# Side-chain swaps in a nanobody designed against thioredoxin

The target is thioredoxin.

Target sequence: MVKQIENKENFDSELKEAGEKLVVVNSSATWCKPCKMIKPFFHSFCEEYSGMIFIEVDVDDCQDVATTQDEMKYMPTFQFYKNGQKMSEVSGTNKEKLKSMNSSNCGSC

Starting nanobody (the binder), numbered sequentially along the chain: QVQLQESGGGLVQAGGSLRLSCAASGSIEGIHYLTWYRQAPGKQREWVATMDSDGDLDYASSVEGRFTLSRDNAKNTVYLQMNSLKPEDTAVYYCNLRLGSGQYWGQGTQVTVSS

A model of the two together, with the target as the first chain:
Amino acid sequence: MVKQIENKENFDSELKEAGEKLVVVNSSATWCKPCKMIKPFFHSFCEEYSGMIFIEVDVDDCQDVATTQDEMKYMPTFQFYKNGQKMSEVSGTNKEKLKSMNSSNCGSC
Amino acid sequence: QVQLQESGGGLVQAGGSLRLSCAASGSIEGIHYLTWYRQAPGKQREWVATMDSDGDLDYASSVEGRFTLSRDNAKNTVYLQMNSLKPEDTAVYYCNLRLGSGQYWGQGTQVTVSS
Repeated sequence: MVKQIENKENFDSELKEAGEKLVVVNSSATWCKPCKMIKPFFHSFCEEYSGMIFIEVDVDDCQDVATTQDEMKYMPTFQFYKNGQKMSEVSGTNKEKLKSMNSSNCGSC
Repeated sequence: QVQLQESGGGLVQAGGSLRLSCAASGSIEGIHYLTWYRQAPGKQREWVATMDSDGDLDYASSVEGRFTLSRDNAKNTVYLQMNSLKPEDTAVYYCNLRLGSGQYWGQGTQVTVSS
């Protein structure tokens, strides 16, 4: 299941509870057409990558989450975390690139 | 790089109108998103309206039908026409511009609607 993040406490808790699992964060907004279009594809990852955690953050609802504020000039933006540390990010709607980053950042998933 | 300056705020009675302007120091052609936000005292910043690169408009339900977003590329300016203003519309209004060179914020303009 893709988890919806409501605040920074939720975000930090999910990163901590994930342990060594790769966490993929989708940062979006309700007014972002590309975000809406890629959402079903992102949600499909839960079945394909059962060893990974997928979360969604709305940049307008979660203003205290670092992933929603800074330097984010494109949307959607996908950020990859492992052991509480950001590993990489990709922006936009390239499905093939996003899928390849799941694999490369996860390693042995 | 791009600097934004809001103007047009002020004090107005309920039912009145204001037009906010957001003047950019550089070209606003090729933008990804033009967005207005507002923040009332003690509240989180609230999304108000967005224009995307195709010119499609989206509005928060609380303002739809009353506010109109537009732009003038020749003047590098974005406008928010606010009609039928309510006391609930009282806030500092911010413009936000997302384009290939970065994300940019204005400093805000105060709108106060008295009952």

All structures and binding outcomes described here are computed predictions, and none is a measurement.

1. Binder His32 to Ile, in CDR1, is evaluated for its effect on binding, and the prediction is neutral. Histidine rests against target Tyr74, and isoleucine does the same. Exchanging a polar ring for a branched hydrocarbon makes little difference, which suggests that this contact does not depend on histidine's particular chemistry. The starting design remains the running best.

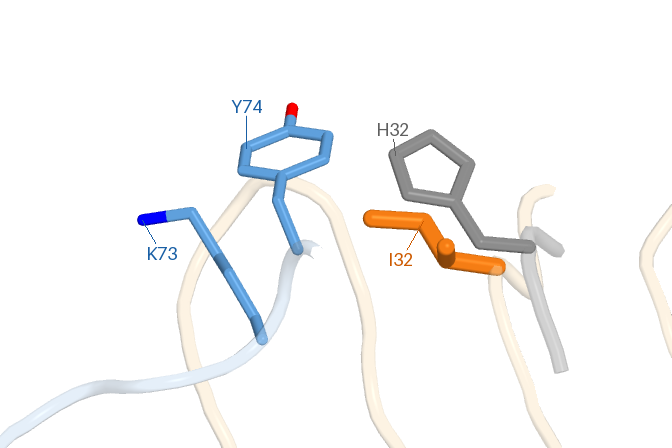
Binder His32 to Ile near target Lys73 and Tyr74, with the old side chain gray, the new one orange and target residues blue. Each close-up shows one of several predicted models, with close polar atoms joined by dashes; the text goes by what most predictions agree on, which may be fewer bonds.

2. For binder Gly30 to Ser (CDR1), Asp58 to His (CDR2) and Gln103 to Leu (CDR3) together, the prediction is, in a word, neutral. Position 30 makes no lasting target contact in either form, and His58 lies against target Trp31 as aspartate does. Leu103 trades a hydrogen bond to the backbone of target Gln69 for packing against Gln69 and Asp70, while binder Arg45 stops packing against target Gln63. Gains and losses may cancel, and none of the swaps is kept.

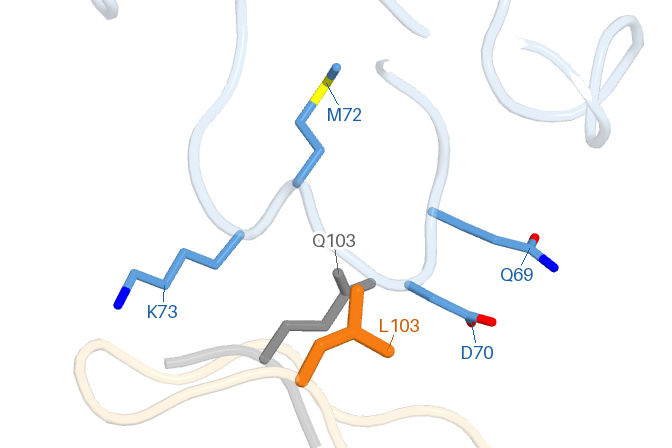
Binder Gln103 to Leu, with target Gln69, Asp70, Met72 and Lys73.

3. Binder Gly100 to Tyr, in CDR3, is compared with the running best, and the computed outcome is flat for binding. The backbone hydrogen bond to target Lys73 persists, and the new ring settles against target Tyr74. In this background an added aromatic contact brings no clear benefit, so the variant is set aside.

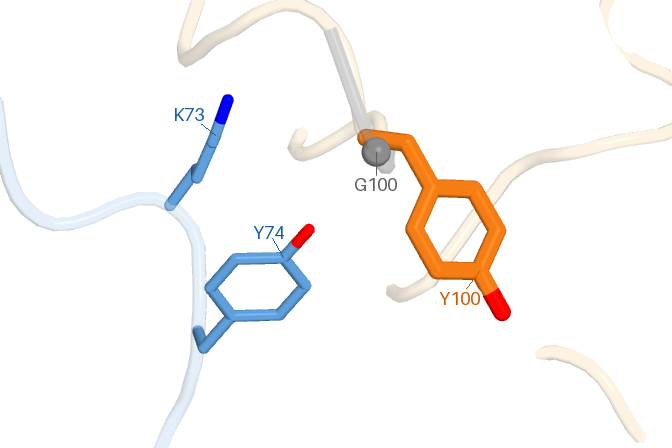
Binder Gly100 to Tyr beside target Lys73 and Tyr74.

4. Against the running best, binder Asp58 to Phe is predicted to win on binding. Aspartate contacts target Trp31, whereas phenylalanine reaches both Trp31 and Lys33. A nonpolar ring plausibly suits the tryptophan and the hydrocarbon stem of the lysine better than a carboxylate does. The smaller, more polar histidine of variant 2 does not reach the lysine. Although binder His32 loses its contact with target Tyr74, this variant becomes the running best.

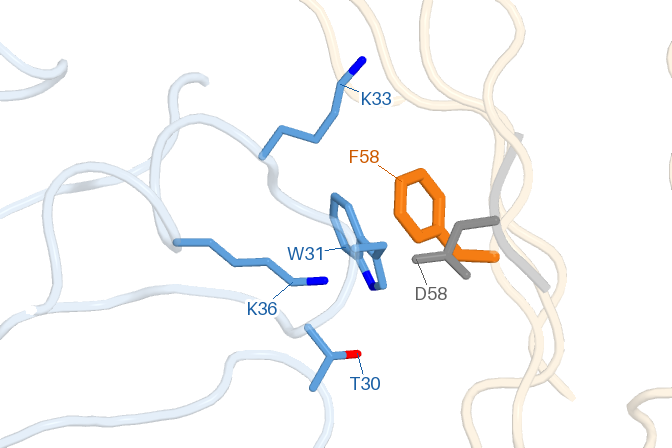
Binder Asp58 to Phe, with target Thr30, Trp31, Lys33 and Lys36.

5. Binder Thr50 to Trp (CDR2), Gly100 to Ala and Gly102 to Asn (both CDR3) are evaluated together, and the prediction is strongly unfavorable. In the running best, Thr50 sits against target Trp31, Gly100 only grazes target Lys73, and Gly102 has no stable partner. The variant cannot be placed reliably on the target, so its contacts are unknown. Crowding by the large indole at position 50 is one possible cause, but no swap is isolated. All are dropped.

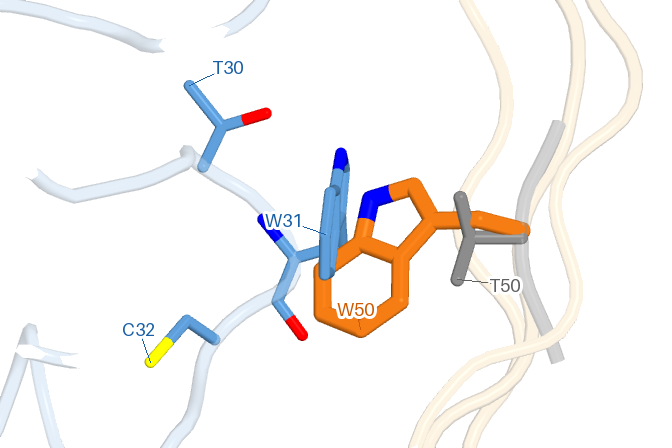
Binder Thr50 to Trp, overlaid on the earlier design's pose, with target Thr30, Trp31 and Cys32.

6. Summed up in a word, the predicted effect of binder Tyr33 to Phe, in CDR1, is neutral. Tyrosine contacts target Trp31, and without its hydroxyl the ring also meets target Cys32 and Met75. These largely nonpolar neighbors are compatible with phenylalanine, yet the broader contact gives no clear advantage alone. The running best keeps Tyr33.

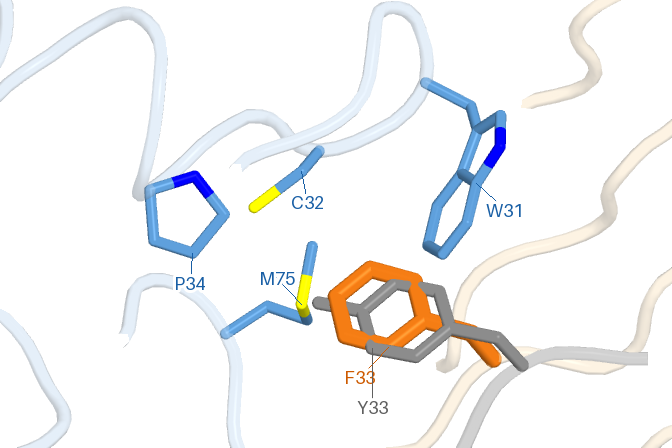
Binder Tyr33 to Phe among target Trp31, Cys32, Pro34 and Met75.

7. Binder Ile31 to Lys (CDR1), Tyr33 to Phe and Gly100 to Tyr are compared jointly with the running best, and the computed outcome is positive for binding. Ile31 has no steady partner, but Lys31 lies against target Tyr74. Phe33 extends from target Trp31 to Cys32, Pro34 and Tyr74, and Tyr100 replaces a glancing touch on target Lys73 with packing against Tyr74, Ser91 and Gly92. Elsewhere, binder Asp56 gains packing against target Lys33, as does binder Arg98 against target Lys73 and Met75. The new side chains all converge on Tyr74 and may reinforce one another, since the aromatic swaps are each neutral alone in earlier backgrounds. No single swap can take the credit, and all three are carried forward.

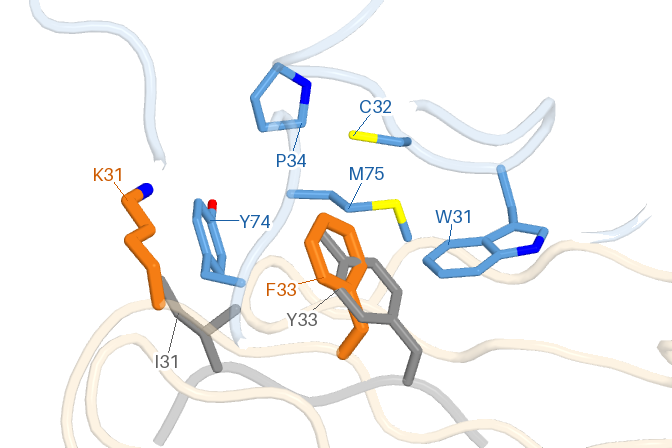
Binder Tyr33 to Phe and Ile31 to Lys, with target Trp31, Cys32, Pro34, Tyr74 and Met75.

8. Set against the running best, binder Leu99 to Gln, in CDR3, is expected to come out ahead on binding. Both residues form the same backbone-to-backbone hydrogen bond with target Tyr74, and binder Arg98 loses its contact with target Met75. The contacts do not explain the gain. Gln99 is carried into the new running best.

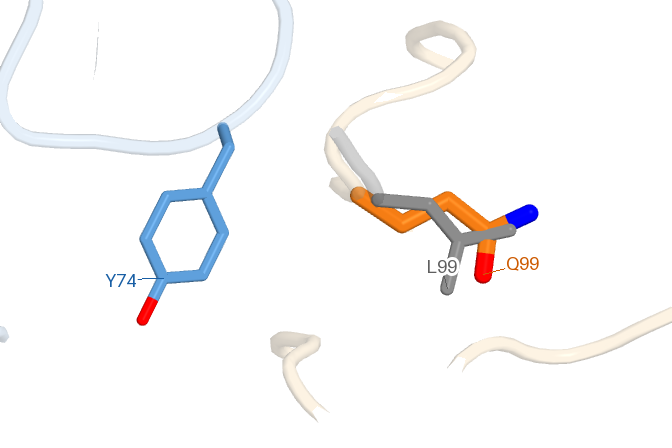
Binder Leu99 to Gln beside target Tyr74.

9. Binder Asp52 to Ser, in CDR2, is assessed for its effect on binding, and the prediction is strongly unfavorable. Aspartate forms a salt bridge with target Lys33, while the shorter, uncharged serine holds no steady contact. Binder Asp54 also loses its salt bridge to that lysine, and binder Phe58 no longer lies against it. Asp52 may therefore help to position the lysine for its other partners. The swap is discarded.

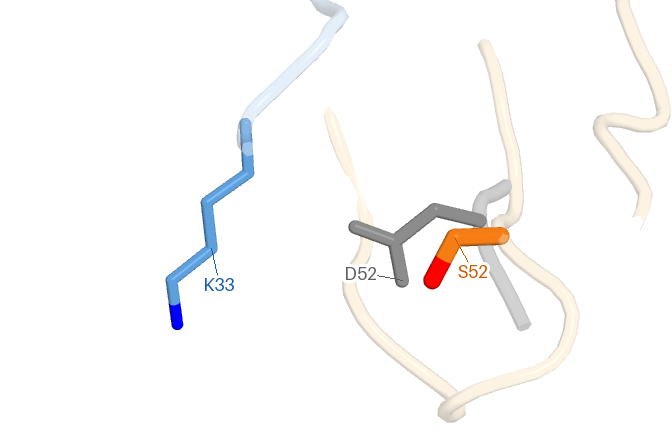
Binder Asp52 to Ser near target Lys33.

10. Put briefly, binder Phe33 to Lys is predicted to be far worse. Phenylalanine fits among target Trp31, Cys32, Pro34 and Tyr74, whereas the lysine variant yields no dependable binding arrangement. The likely cost is the loss of a ring and the arrival of a charge on a mostly nonpolar patch, close to the target's own Lys33. The running best retains Phe33.

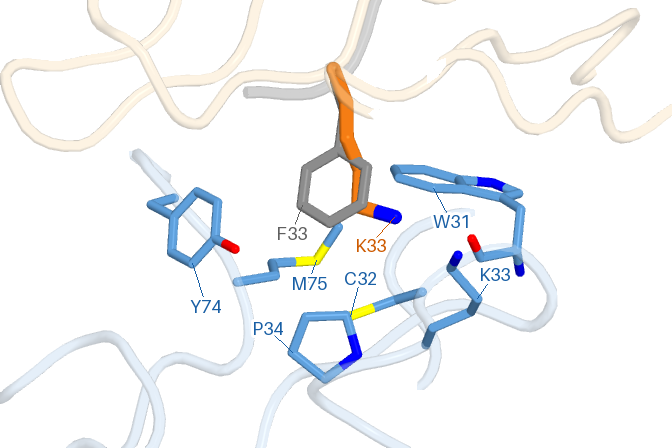
Binder Phe33 to Lys, overlaid on the earlier design's pose, with target Trp31, Cys32, Lys33, Pro34, Tyr74 and Met75.

11. Binder Asp52 to Val is compared with the running best, and the computed outcome is sharply negative for binding. The salt bridge to target Lys33 gives way to a marginal touch on target Trp31. Binder Phe58 again loses the lysine, although binder Arg98 regains target Met75. Neither polar serine nor nonpolar valine substitutes for aspartate, which points to the negative charge as the important feature. Asp52 stays.

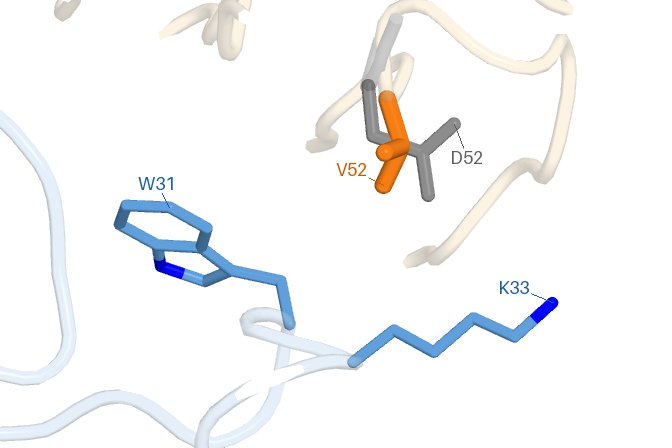
Binder Asp52 to Val, with target Trp31 and Lys33.

12. Against the running best, the combination of binder Thr50 to Tyr, Tyr100 to Ile and Ser101 to Glu is predicted to lose heavily on binding. Beforehand, Thr50 contacts target Trp31, Tyr100 covers target Tyr74, Ser91 and Gly92, and its CDR3 neighbor Ser101 brushes target Lys73. Afterward, the modelled complex is too uncertain to assign contacts. As in variant 5, a large ring enters position 50, but losing the ring at 100 or adding a charge at 101 could also contribute. None is kept.

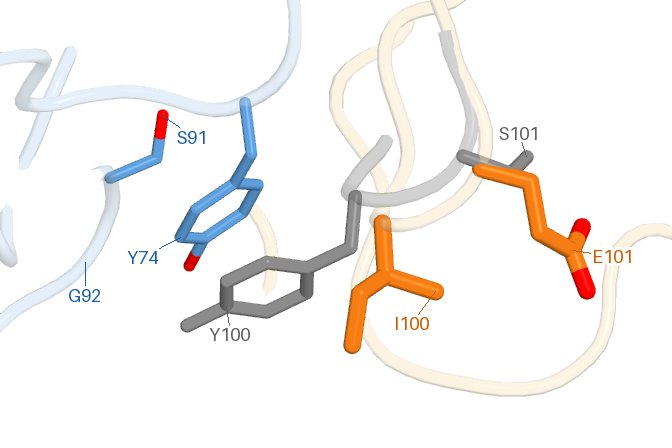
Binder Tyr100 to Ile and Ser101 to Glu, overlaid on the earlier design's pose, with target Tyr74, Ser91 and Gly92.

13. Binder Gly102 to Gln is evaluated alone, and the predicted effect on binding is strongly unfavorable. Direct contact is slight either way, with target Lys73 for glycine and target Met72 for glutamine. The losses lie elsewhere: binder Gln99 gives up its backbone hydrogen bond with target Tyr74, binder Tyr100 leaves target Gly92, and binder Phe33 leaves target Pro34. Glycine's small size or backbone freedom may allow CDR3 to seat against the target. The running best is unchanged.

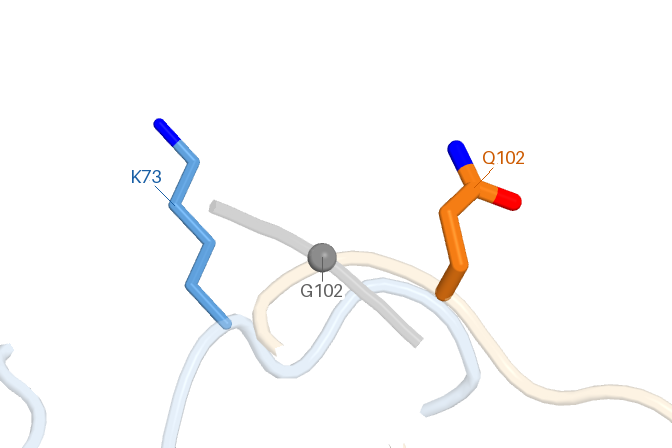
Binder Gly102 to Gln near target Lys73.

14. For binder Thr50 to Asn, the one-word prediction is neutral. Asparagine rests against target Trp31 just as threonine does. Binder Phe33 and Arg98 pick up target Met75, while binder Phe58 loses target Lys33 and binder Tyr100 loses target Gly92. The position appears to tolerate another compact polar side chain, but with no clear gain Thr50 remains.

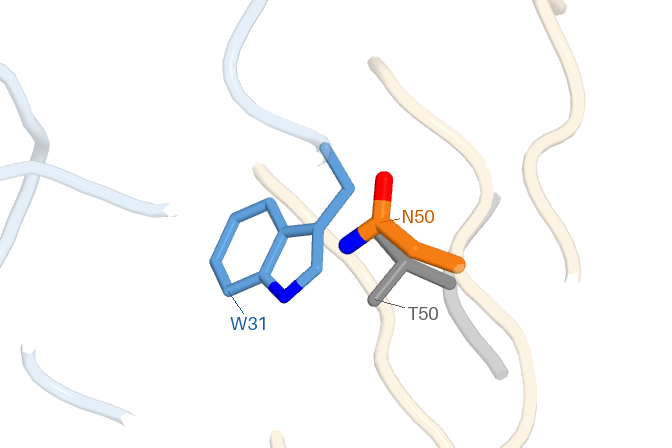
Binder Thr50 to Asn beside target Trp31.

15. Binder Lys31 to Phe is compared with the running best, and the computed outcome is negative for binding. Lysine lies against target Tyr74, but phenylalanine finds no lasting partner. Binder His32 now meets Tyr74, and binder Arg98 meets target Met75. However, the Gln99 backbone hydrogen bond disappears, along with the contacts of binder Phe33 with target Pro34 and binder Tyr100 with target Gly92. A flexible chain may fit beside Tyr74 more readily than a rigid ring, and Lys31 is retained.

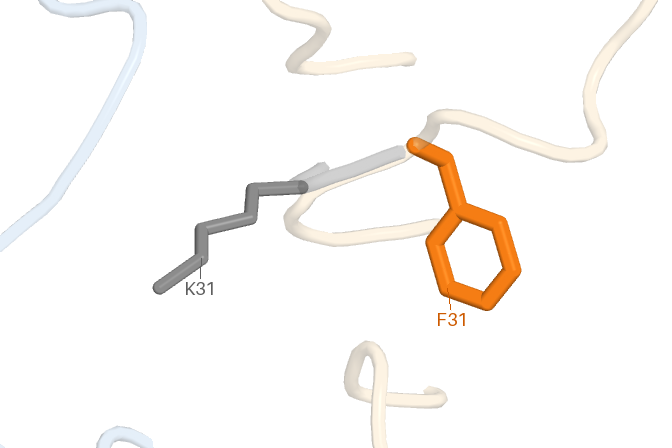
Binder Lys31 to Phe, with the old binder overlaid on the new pose and no target residue close enough to draw.

16. Against the running best, binder Thr50 to Tyr alone is expected to lose on binding by a wide margin. Tyrosine still contacts target Trp31, but binder Arg98 no longer does, and binder framework residue Trp47 loses target Asp60. New contacts from binder Phe33 and Arg98 to target Met75 do not compensate. Excess bulk is a reasonable inference, consistent with the tolerated asparagine and with the large rings in variants 5 and 12. The swap is dropped.

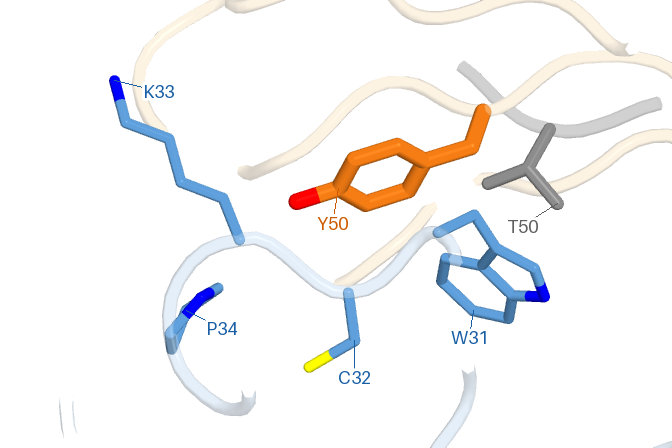
Binder Thr50 to Tyr, with target Trp31, Cys32, Lys33 and Pro34.

17. Binder Asp56 to Pro (CDR2), Phe58 to Leu and Gly102 to Ile are assessed together, and the prediction is strongly unfavorable. In the running best, Asp56 lies against target Lys33 and forms a salt bridge with it, Phe58 spans target Trp31 and Lys33, and Gly102 skims target Lys73. No trustworthy placement emerges for the variant. It removes a charge, an aromatic ring and a glycine at once, so the cause cannot be assigned. None of the swaps is carried forward.

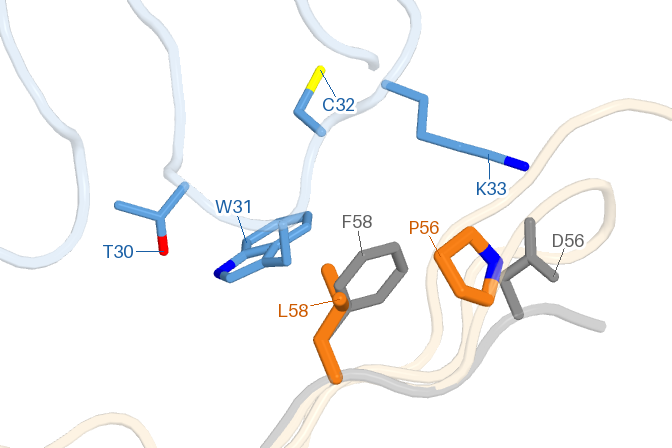
Binder Phe58 to Leu and Asp56 to Pro, overlaid on the earlier design's pose, with target Thr30, Trp31, Cys32 and Lys33.

The best design overall is variant 8, which carries Ile31 to Lys, Tyr33 to Phe, Asp58 to Phe, Leu99 to Gln and Gly100 to Tyr. It is predicted to bind far better than the starting nanobody, and its interface is modelled with confidence.

Final sequence: QVQLQESGGGLVQAGGSLRLSCAASGSIEGKHFLTWYRQAPGKQREWVATMDSDGDLFYASSVEGRFTLSRDNAKNTVYLQMNSLKPEDTAVYYCNLRQYSGQYWGQGTQVTVSS

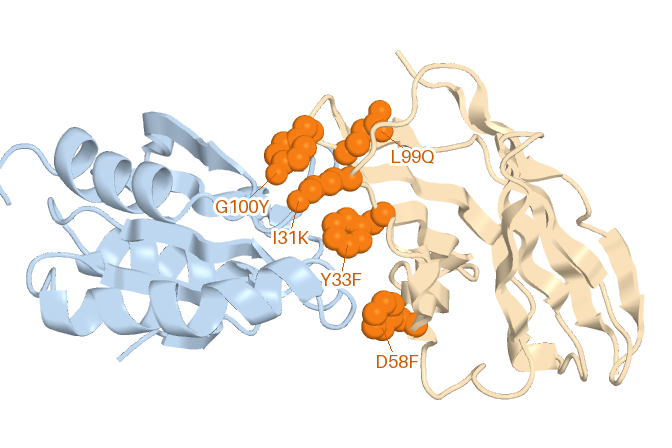
The whole final complex, with the target pale blue, the binder pale orange and side chains that differ from the start as orange spheres.

The predictions favor a binder that surrounds two aromatic residues of the target, Trp31 and Tyr74, and offers negative charge to target Lys33. Trp31 is met by binder Phe33, Trp47, Thr50, Phe58 and Arg98, with aromatic rings preferred at 33 and 58 and a compact side chain at 50. Target Lys33 pairs with binder Asp52, Asp54 and Asp56, of which only Asp52 is tested alone.

Around target Tyr74, the favored arrangement combines binder Lys31, Phe33 and Tyr100 with a backbone hydrogen bond from position 99, where glutamine is preferred to leucine for reasons the contacts leave open. Binder Gln103 adds a hydrogen bond to the backbone of target Met72. The binder framework, which is never varied, completes the interface through Tyr37 and Trp47 at target Asp60 and Arg45 at target Gln63.

In the binder, the predictions disfavor removing the carboxylate at 52, placing lysine at 33, putting a large ring at 50 or phenylalanine at 31, and replacing Gly102 with a larger residue, even though that glycine scarcely meets the target.